Reading a nanobody interface on an L-PSP family protein, one mutation at a time

A single lysine stands out on this target. It sits on a helix, and the starting nanobody holds it from three sides: a framework tyrosine, an acidic side chain and a stretch of loop backbone all reach for it. The target is an endoribonuclease L-PSP family protein from Betaproteobacteria, and the binder is a single-domain antibody (VHH). Structures and effects alike are computed, the effects from interface scores, and no experiment has tested them.

Target sequence: MDILLPPGWVRPRGYSNGVAASGRTVCVSGMIGWDGQGKFHTADFAGQVRQALLNVVAVLAEADARPEHIVRMTWYVLDKKEYVAAYKQIGAAYRDIIGSHFPAMTAVQVAGLIEDEARVEIEVTAIVPG
Starting nanobody sequence: QVQLVESGGGLVQPGGSLRLSCAASRSNIKDLDFGWYRQAPGKERESVASHYGDDVTTYADSVKGRFTISRDNAKNTVYLQMNSLKPEDTAVYYCTTEGFFGEPDSWGQGTQVTVSS

A model of the two together, with the target as the first chain:
Amino acid sequence: MDILLPPGWVRPRGYSNGVAASGRTVCVSGMIGWDGQGKFHTADFAGQVRQALLNVVAVLAEADARPEHIVRMTWYVLDKKEYVAAYKQIGAAYRDIIGSHFPAMTAVQVAGLIEDEARVEIEVTAIVPG
Amino acid sequence: QVQLVESGGGLVQPGGSLRLSCAASRSNIKDLDFGWYRQAPGKERESVASHYGDDVTTYADSVKGRFTISRDNAKNTVYLQMNSLKPEDTAVYYCTTEGFFGEPDSWGQGTQVTVSS
């Protein structure tokens, strides 16, 4: 996979401006911080991030995909200040579960998530080389 | 790369106050996130406070309510106001820039704070 950076642009910290890859596309629907039976075990924001990332990895595994195949990751959060305030905790979860892999990333605050208990939703696209 | 220089450390009695300063150069701090770490003798460095964007601050439980992190973009300087100091606050204090998910990436040389009767 190719990491994209226009000449003369500042290198981003902790993500990529773009990723190009070829292979089988694996789309993971938005994952929230519930378990595989749809149960929430924590209201803690960083705890929900950890569970959502584990769910992403579990779905990827069904397509023989690994975290390093992720090309795109989008985070939908209810409160951007909550997200920023939890940076160190969610960074620890990211390193444990995804590793040192920095795909094209977006994080945005939304007006609401469909599940009342959800505080974060993470949507992923991966490409597995042929 | 950004260069960070701490000042304002010293010897202070328990219950006293100090204000640490971190002067930045080679970069404008308005676009950066910052933190203060400390390292006591025989211990690992620990996060004390972080400042993200315009108004998000975080603190270690051991200093919450006593320490305040702030920034002055016009002076290109970050501060740590330390009140109600305890002997347990004795450490070398480091200013950092913080990158991906709050990981420190640039460090100052440190300033010694000693809280002792």
């Amino acid at each position: 996979m190719d990491i994209l950076l226009p000449p003369g642009w500042v290198r981003p910290r902790g993500y990529s401006n773009g990723v190009a890859a070829s292979g089988r596309t694996v789309c993971v629907s938005g994952m929230i911080g519930w378990d595989g039976q749809g149960k929430f075990h924590t209201a803690d924001f960083a705890g929900q991030v950890r569970q959502a990332l584990l769910n992403v990895v579990a779905v990827l595994a069904e397509a023989d995909a690994r975290p390093e195949h992720i090309v795109r990751m989008t985070w939908y959060v209810l409160d951007k200040k909550e997200y920023v305030a939890a940076y160190k905790q969610i960074g620890a979860a990211y390193r444990d579960i995804i590793g040192s892999h920095f795909p094209a990333m977006t994080a945005v605050q939304v007006a609401g998530l469909i599940e009342d208990e959800a505080r974060v939703e993470i949507e992923v696209t991966a490409i597995v080389p042929g | 790369q950004v260069q960070l220089v701490e000042s304002g450390g010293g010897l202070v009695q328990p219950g006293g106050s100090l204000r640490l300063s971190c002067a930045a150069s080679r970069s404008n701090i308005k676009d950066l996130d910052f933190g203060w770490y400390r390292q006591a003798p025989g211990k690992e460095r620990e996060s004390v406070a972080s400042h993200y964007g315009d108004d998000v601050t975080t603190y270690a439980d051991s200093v919450k309510g006593r320490f305040t992190i702030s920034r002055d973009n016009a002076k290109n300087t970050v501060y740590l106001q330390m009140n109600s100091l305890k002997p347990e606050d004795t450490a070398v204090y480091y200013c950092t820039t913080e990158g991906f998910f709050g990981e420190p990436d640039s460090w100052g040389q440190g300033t010694q704070v000693t809280v002792s009767s």

Numbering is sequential along each chain. The lysine is the target's Lys88. In the starting model, binder Tyr37 hydrogen-bonds to it, Glu98 forms a salt bridge with it, and the backbone of Gly102 hydrogen-bonds to it. Nearby, binder Phe101 fills a pocket lined by target Trp75, Tyr83, Tyr87, Ile90, Gly91 and Tyr94. At the edges, Glu103 pairs with target Arg95 and Asp105 with target Arg13. The CDR2 loop covers the helix around target Lys81, Val84 and Ala85.

Each design below starts from the template, the best design so far. Its mutations are kept only if it scores better than that template.

1. What happens when two CDR3 residues turn into neutral, polar ones, F101N and D105Q? This design is far inferior by the score, and the template stays. Phe101 fills the aromatic pocket and Asp105 pairs with target Arg13; with both replaced, the model gives no placement that can be trusted for either new side chain. A small polar asparagine is probably a poor match for a greasy pocket, but the two mutations came together, so the blame cannot be divided here.

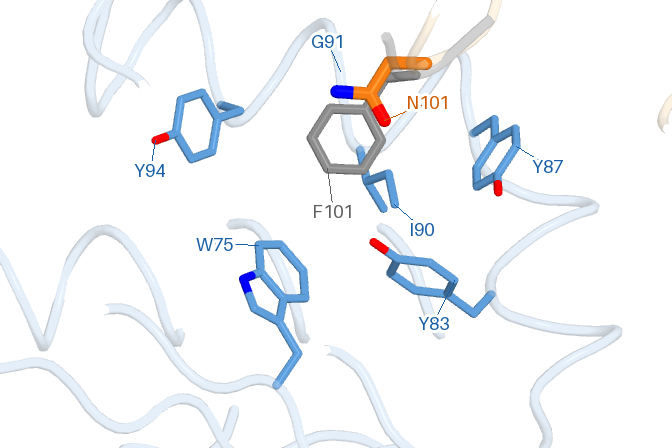
F101N, with the old side chain in gray, the new one in orange and target residues Trp75, Tyr83, Tyr87, Ile90, Gly91 and Tyr94 in blue. In every panel, a dashed line is a polar contact in that particular model; the discussion ignores those that don't recur across predictions.

2. Can CDR2 take two conservative changes, S50T and D55E, each adding a little bulk? The pair is computed to be strongly unfavorable and is dropped. In the template, Ser50 only grazes target Lys88, while Asp55 forms a salt bridge with target Lys81. Glutamate keeps the negative charge, so charge alone doesn't account for the loss. Neither new side chain is placed reliably, and the contacts don't say which one does the harm.

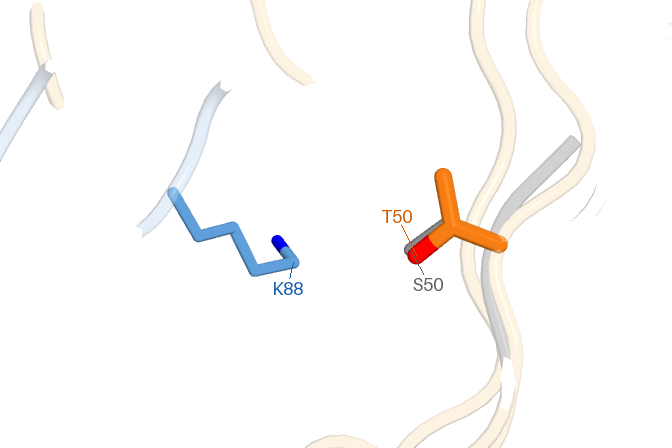
S50T laid onto the earlier design's pose, with target Lys88.

3. What does D105Q do by itself, near the end of CDR3? It is predicted to weaken binding greatly, so aspartate stays. Asp105 makes a salt bridge with target Arg13, and the glutamine has no dependable position in the model. Glutamine is polar but uncharged, so the likely cost is the lost attraction to the arginine. This also shows that D105Q is enough to sink a design without any change at position 101.

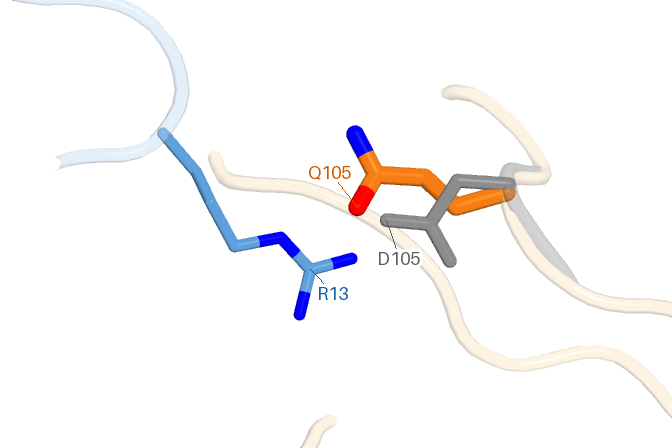
D105Q laid onto the earlier design's pose, with target Arg13.

4. Could aromatic rings replace both acids at the end of CDR3, as E103W and D105Y? This design is a poorer predicted binder than the template, though not drastically so, and it is set aside. The contacts are plentiful: Trp103 lies against target Tyr94, Arg95 and Phe102, and Tyr105 rests on target Arg13. What disappears is both salt bridges, to Arg95 and Arg13. The new packing probably doesn't repay the lost charge pairing, although the two positions can't be separated here.

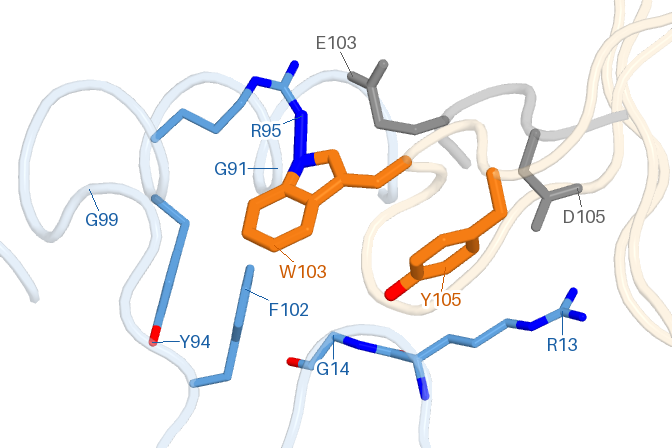
E103W and D105Y, with target Arg13, Gly14, Gly91, Tyr94, Arg95, Gly99 and Phe102.

5. Does trimming one methyl group from CDR2, with T58S, matter? The smaller side chain is inferior by the score, and threonine remains. Thr58 packs against target Ala85; Ser58 instead hydrogen-bonds to the backbone of that same alanine. A new hydrogen bond sounds like a gain, but the lost methyl contact with a nonpolar residue is probably worth more. Binder Phe100 also loses its contact with target Tyr94.

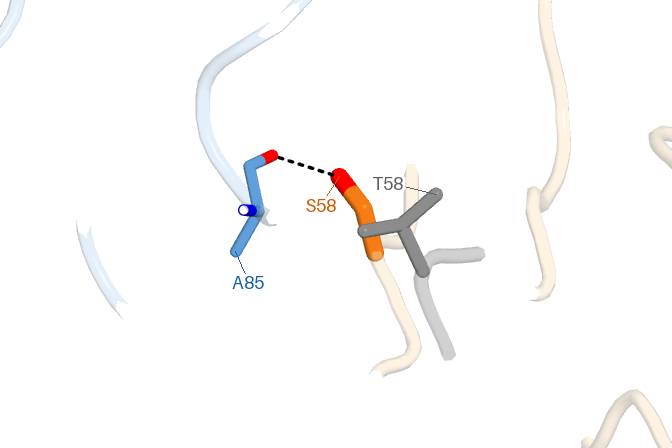
T58S, with target Ala85.

6. How does the interface respond to three more polar or less charged side chains at once, V56D in CDR2 with E98Q and F100H in CDR3? The triple mutant is a much poorer predicted binder, and none of the three is carried forward. Val56 covers target Lys81, Val84 and Ala85, Glu98 pairs with target Lys88, and Phe100 touches target Gly14, Tyr94 and Phe102. None of the replacements settles into a reliable position. Losing the charge opposite Lys88 may contribute, but three simultaneous changes leave the cause open.

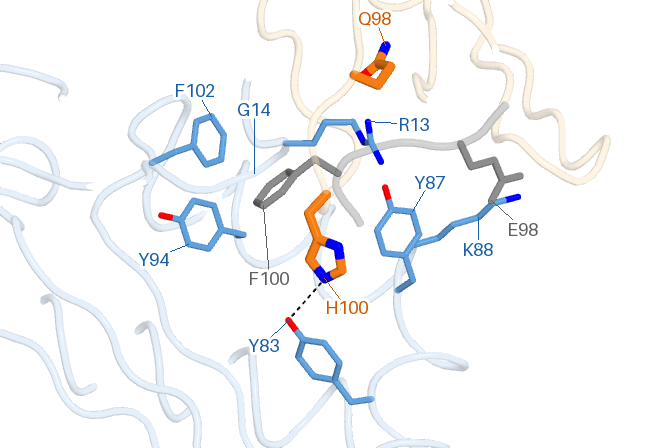
F100H and E98Q, with target Arg13, Gly14, Tyr83, Tyr87, Lys88, Tyr94 and Phe102.

7. If a smaller residue can be tried at position 58, what about a much larger one, T58Y? It is computed to be strongly unfavorable, and the template is unchanged. The tyrosine leaves target Ala85 and lies against target Lys88 instead, while binder Val56 loses its contact with target Lys81. The ring is probably too big for the space beside the alanine.

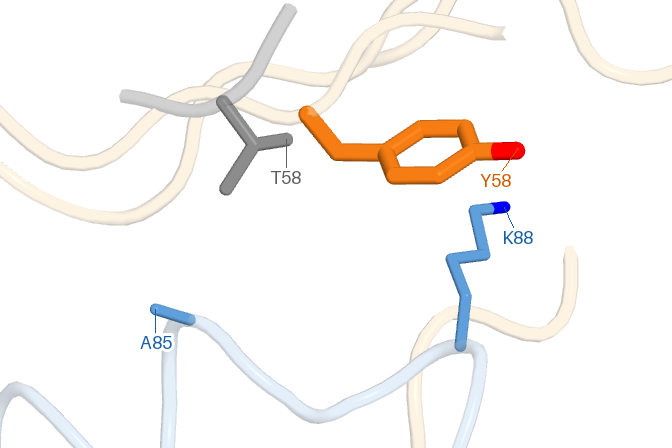
T58Y, with target Ala85 and Lys88.

8. What do three mutations spread over all three loops do together: L32Y in CDR1, G53K in CDR2 and F100M in CDR3? This design is superior by the score, and all three mutations enter the template. Met100 keeps its contact with target Gly14 but trades target Tyr94 and Phe102 for Tyr15 and Met105, a plausible fit for a flexible, nonpolar side chain. Tyr32 and Lys53 make no lasting contact. In CDR2, Asp54 gains a salt bridge with target Lys80 while Asp55 loses its own with Lys81. The gain belongs to the trio, not to any one member.

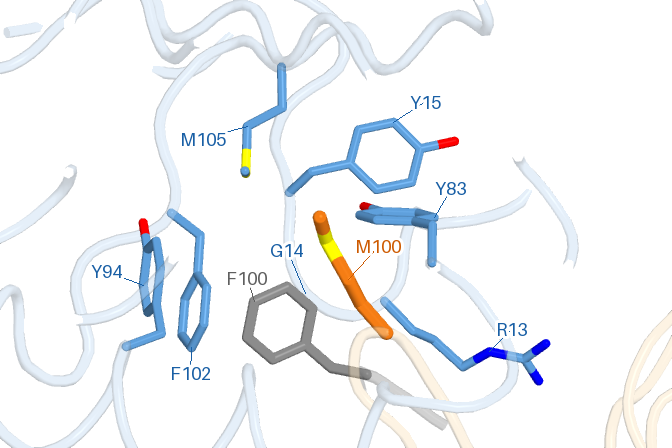
F100M, with target Arg13, Gly14, Tyr15, Tyr83, Tyr94, Phe102 and Met105.

9. Can the binder carry two new arginines, Y32R in CDR1 and T58R in CDR2? The score places this design far below the template, and both are rejected. Tyr32 had no steady partner to lose, whereas Thr58 was packed on target Ala85. Neither arginine finds a convincing position. Adding positive charge near a helix rich in lysines is likely to be unhelpful, though the pair leaves each one's share unknown.

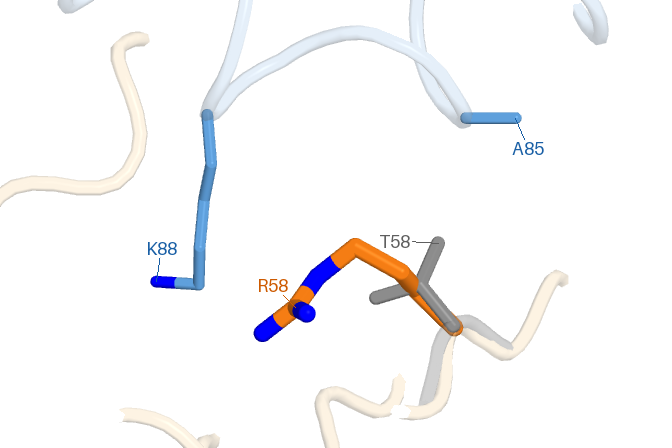
T58R laid onto the earlier design's pose, with target Ala85 and Lys88.

10. What if the CDR2 tyrosine becomes a lysine, Y52K? The change is predicted to weaken binding severely, and Tyr52 is retained. Its ring packs on target Val84 and Tyr87, and the lysine has no trustworthy placement there. Swapping an aromatic ring for a positive charge likely gives up that packing and sets the charge close to target Lys88.

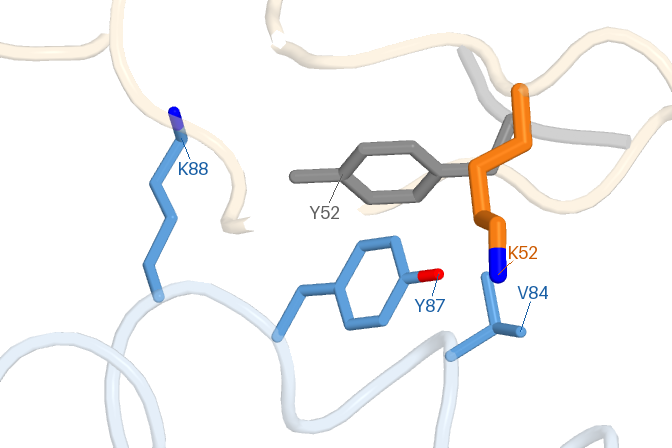
Y52K laid onto the earlier design's pose, with target Val84, Tyr87 and Lys88.

11. Would more bulk help at two contact positions, V56W in CDR2 and G102T in CDR3? Together they make a far poorer predicted binder, and both are discarded. Val56 sits on target Lys81, Val84 and Ala85, and Gly102 offers its backbone to target Lys88. The model cannot position either replacement with confidence. Tryptophan may be too large for the place valine occupies, but this design can't separate that from the effect at Gly102.

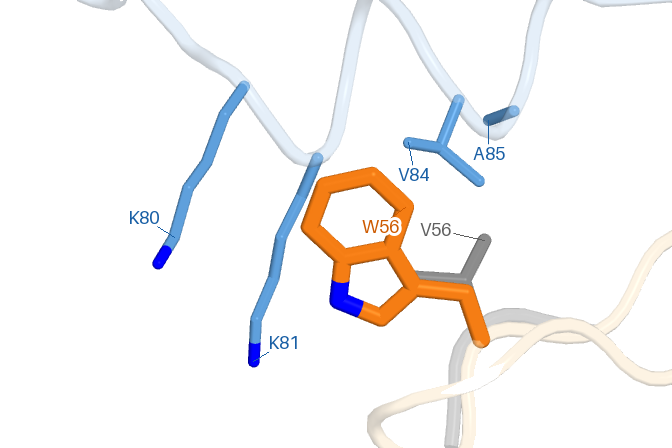
V56W laid onto the earlier design's pose, with target Lys80, Lys81, Val84 and Ala85.

12. How does the template take D54T in CDR2 along with F101Y and G102W in CDR3? The combination is far inferior by the score, and nothing is kept. At stake are the Asp54 salt bridge with target Lys80, the Phe101 packing in the aromatic pocket and the backbone hydrogen bond from Gly102 to target Lys88. No replacement is modelled reliably. Large tryptophan in place of glycine could well disturb the loop, yet the result can't be pinned on it.

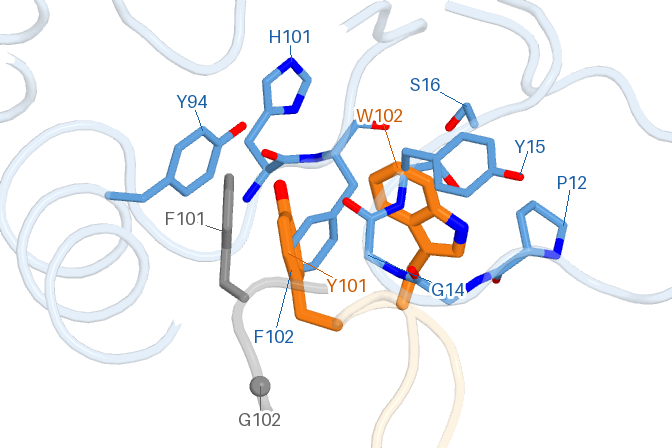
F101Y and G102W laid onto the earlier design's pose, with target Pro12, Arg13, Gly14, Tyr15, Ser16, Tyr94, His101 and Phe102.

13. How much does one hydroxyl group count for in Y52F? Removing it is computed to be strongly unfavorable, so the tyrosine stays. Phe52 still packs on target Val84 and Tyr87, just as before. Elsewhere, binder Ser47 loses contact with target Lys88, and Val56 with target Lys81. Those losses fit the direction of the result, but the contacts don't explain why the drop is so large.

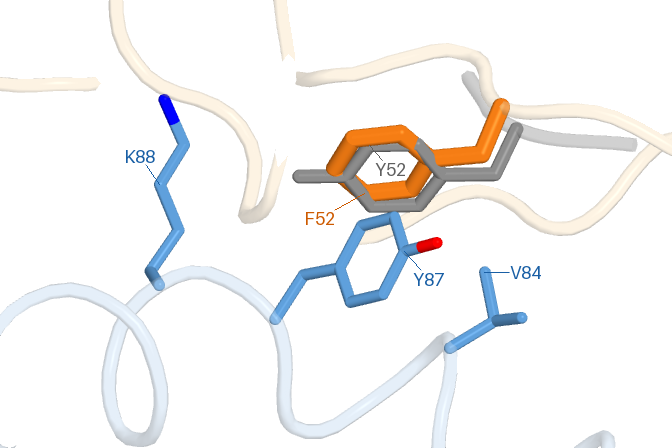
Y52F, with target Val84, Tyr87 and Lys88.

14. Does a polar side chain of modest size, T58N, suit CDR2? It proves a much poorer predicted binder, and Thr58 holds its place. The threonine's contact with target Ala85 has no dependable successor in the model. Asparagine lacks the methyl group that threonine can set against the alanine, which is probably part of the cost.

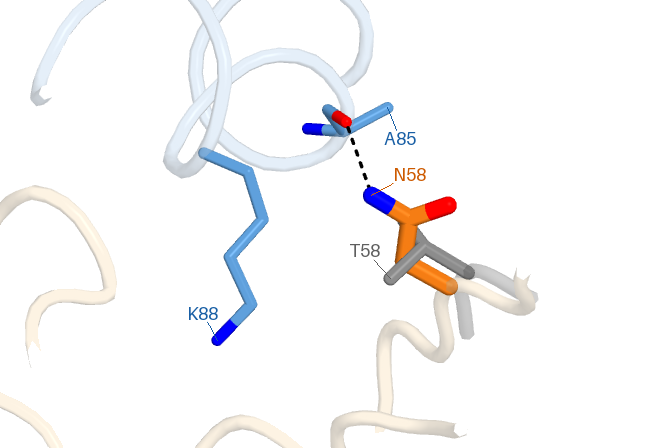
T58N, with target Ala85 and Lys88.

15. What follows from two nonpolar replacements, Y32M in CDR1 and F101V in CDR3? Predicted binding falls sharply, and the template is left alone. Tyr32 has no steady contact with the target, while Phe101 packs on target Trp75, Tyr87, Ile90, Gly91 and Tyr94. Neither new side chain has a credible position. Valine is nonpolar but small and not aromatic, so it probably fills the pocket poorly, though Y32M may also play a part.

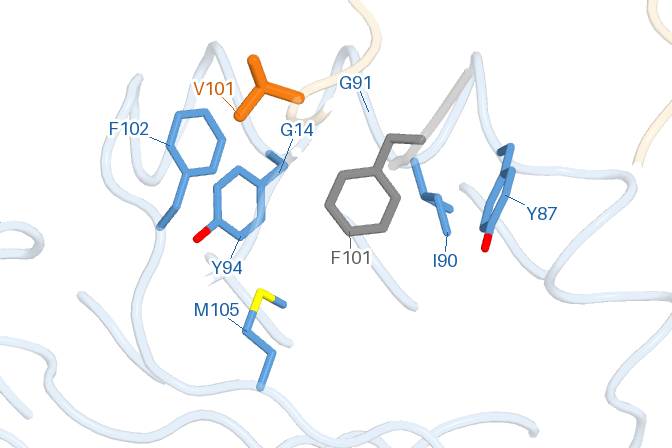
F101V laid onto the earlier design's pose, with target Gly14, Tyr87, Ile90, Gly91, Tyr94, Phe102 and Met105.

16. Can an acid facing lysines give way to a greasy side chain, D54L in CDR2? The leucine is predicted to strengthen binding, and it joins the template. Asp54 had a salt bridge with target Lys80; Leu54 packs on both Lys80 and Lys81, and binder Lys53 now packs on target Val84. Lysine side chains have a long hydrocarbon stretch, which probably gives leucine a surface to cover. As the only mutation made, D54L earns this gain itself.

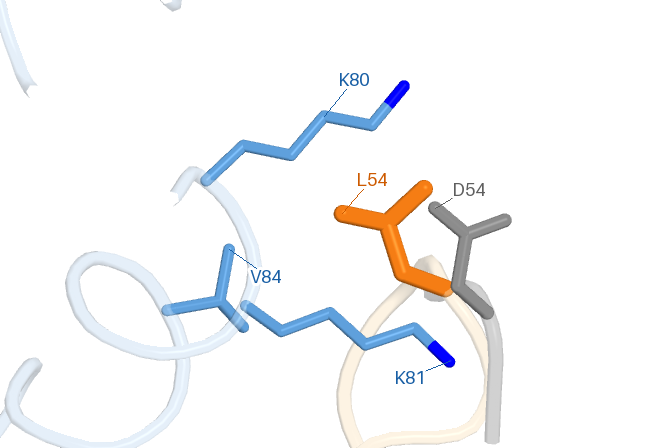
D54L, with target Lys80, Lys81 and Val84.

17. What does CDR3 gain or lose from T97K and F101W? This design is a better predicted binder than the template, and both mutations are adopted. Trp101 keeps most of the pocket contacts, adds target Met105 and forms a hydrogen bond to target Tyr83. Its larger aromatic surface, with a polar NH group, likely suits this pocket. Lys97 makes no steady contact, so the tryptophan is the more visible change, but the two were not tested apart.

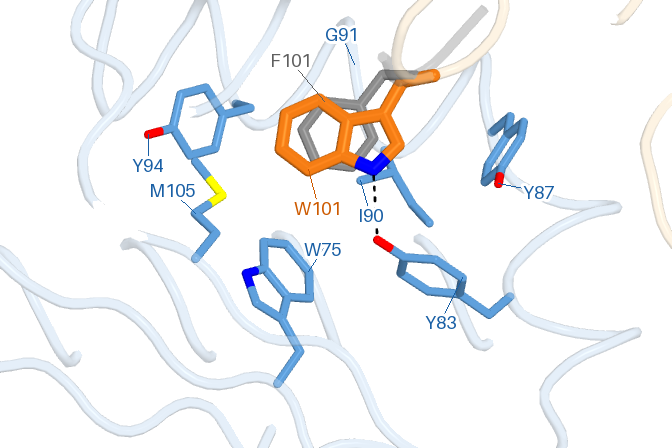
F101W, with target Trp75, Tyr83, Tyr87, Ile90, Gly91, Tyr94 and Met105.

18. Can the end of CDR3 do without its glycine and both acids, as G102F, E103Q and D105M? The triple change is inferior by the score, and the template stands. Phe102 and Gln103 hold no steady contact with the target, so the backbone hydrogen bond to target Lys88 and the salt bridge with Arg95 are gone. Met105 packs on target Arg13 without pairing with its charge. Ser50 gains a hydrogen bond to Lys88, but Tyr37 loses one. The lost polar and charged contacts are the likely cost, in shares that remain unknown.

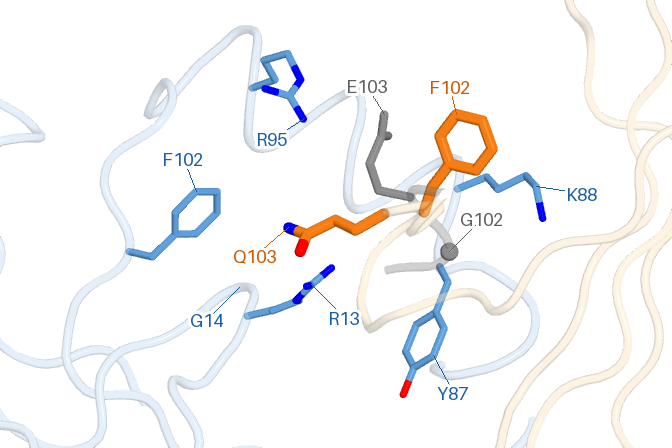
G102F and E103Q, with target Arg13, Gly14, Tyr87, Lys88, Arg95 and Phe102.

The best design overall is therefore the one carrying L32Y, G53K, D54L, T97K, F100M and F101W. It is far superior to the starting nanobody by the score, and its interface is modelled with confidence.

Final nanobody sequence: QVQLVESGGGLVQPGGSLRLSCAASRSNIKDYDFGWYRQAPGKERESVASHYKLDVTTYADSVKGRFTISRDNAKNTVYLQMNSLKPEDTAVYYCTKEGMWGEPDSWGQGTQVTVSS

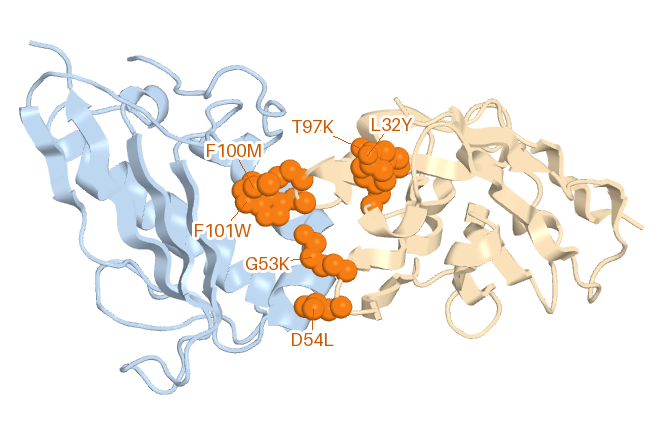
The whole final complex, with the target in pale blue, the binder in pale orange and the side chains that differ from the start as orange spheres.

What does this target want from a binder? The predictions favor a large aromatic side chain at binder position 101, in the pocket formed by target Trp75, Tyr87, Ile90, Gly91, Tyr94 and Met105. Tryptophan does best there, though it arrived with T97K; asparagine, tyrosine and valine appear only in losing combinations.

Around that pocket, charge matters. Position 105 calls for an acid opposite target Arg13: glutamine fails alone, and tyrosine and methionine fail in company. Glu103 opposite Arg95 and Glu98 opposite Lys88 look worth keeping, although neither was tested alone. Gly102 should probably stay too, since its backbone reaches Lys88 and every design that replaced it lost, always alongside other changes.

On CDR2, the predictions favor tyrosine at position 52, where both lysine and phenylalanine fail alone. Position 58 wants threonine, small but with a methyl group for target Ala85; serine, asparagine and tyrosine all lose as single changes. Val56 is best left in place, with the caution that its replacements were never isolated. Leucine at 54 is clearly favored over aspartate, so not every lysine on this helix needs an acid facing it.

Tyr32, Lys53 and Met100 are supported as a group only. The things to avoid are losing the charge opposite Arg13, putting small or polar side chains in the aromatic pocket, and crowding the spot beside Ala85.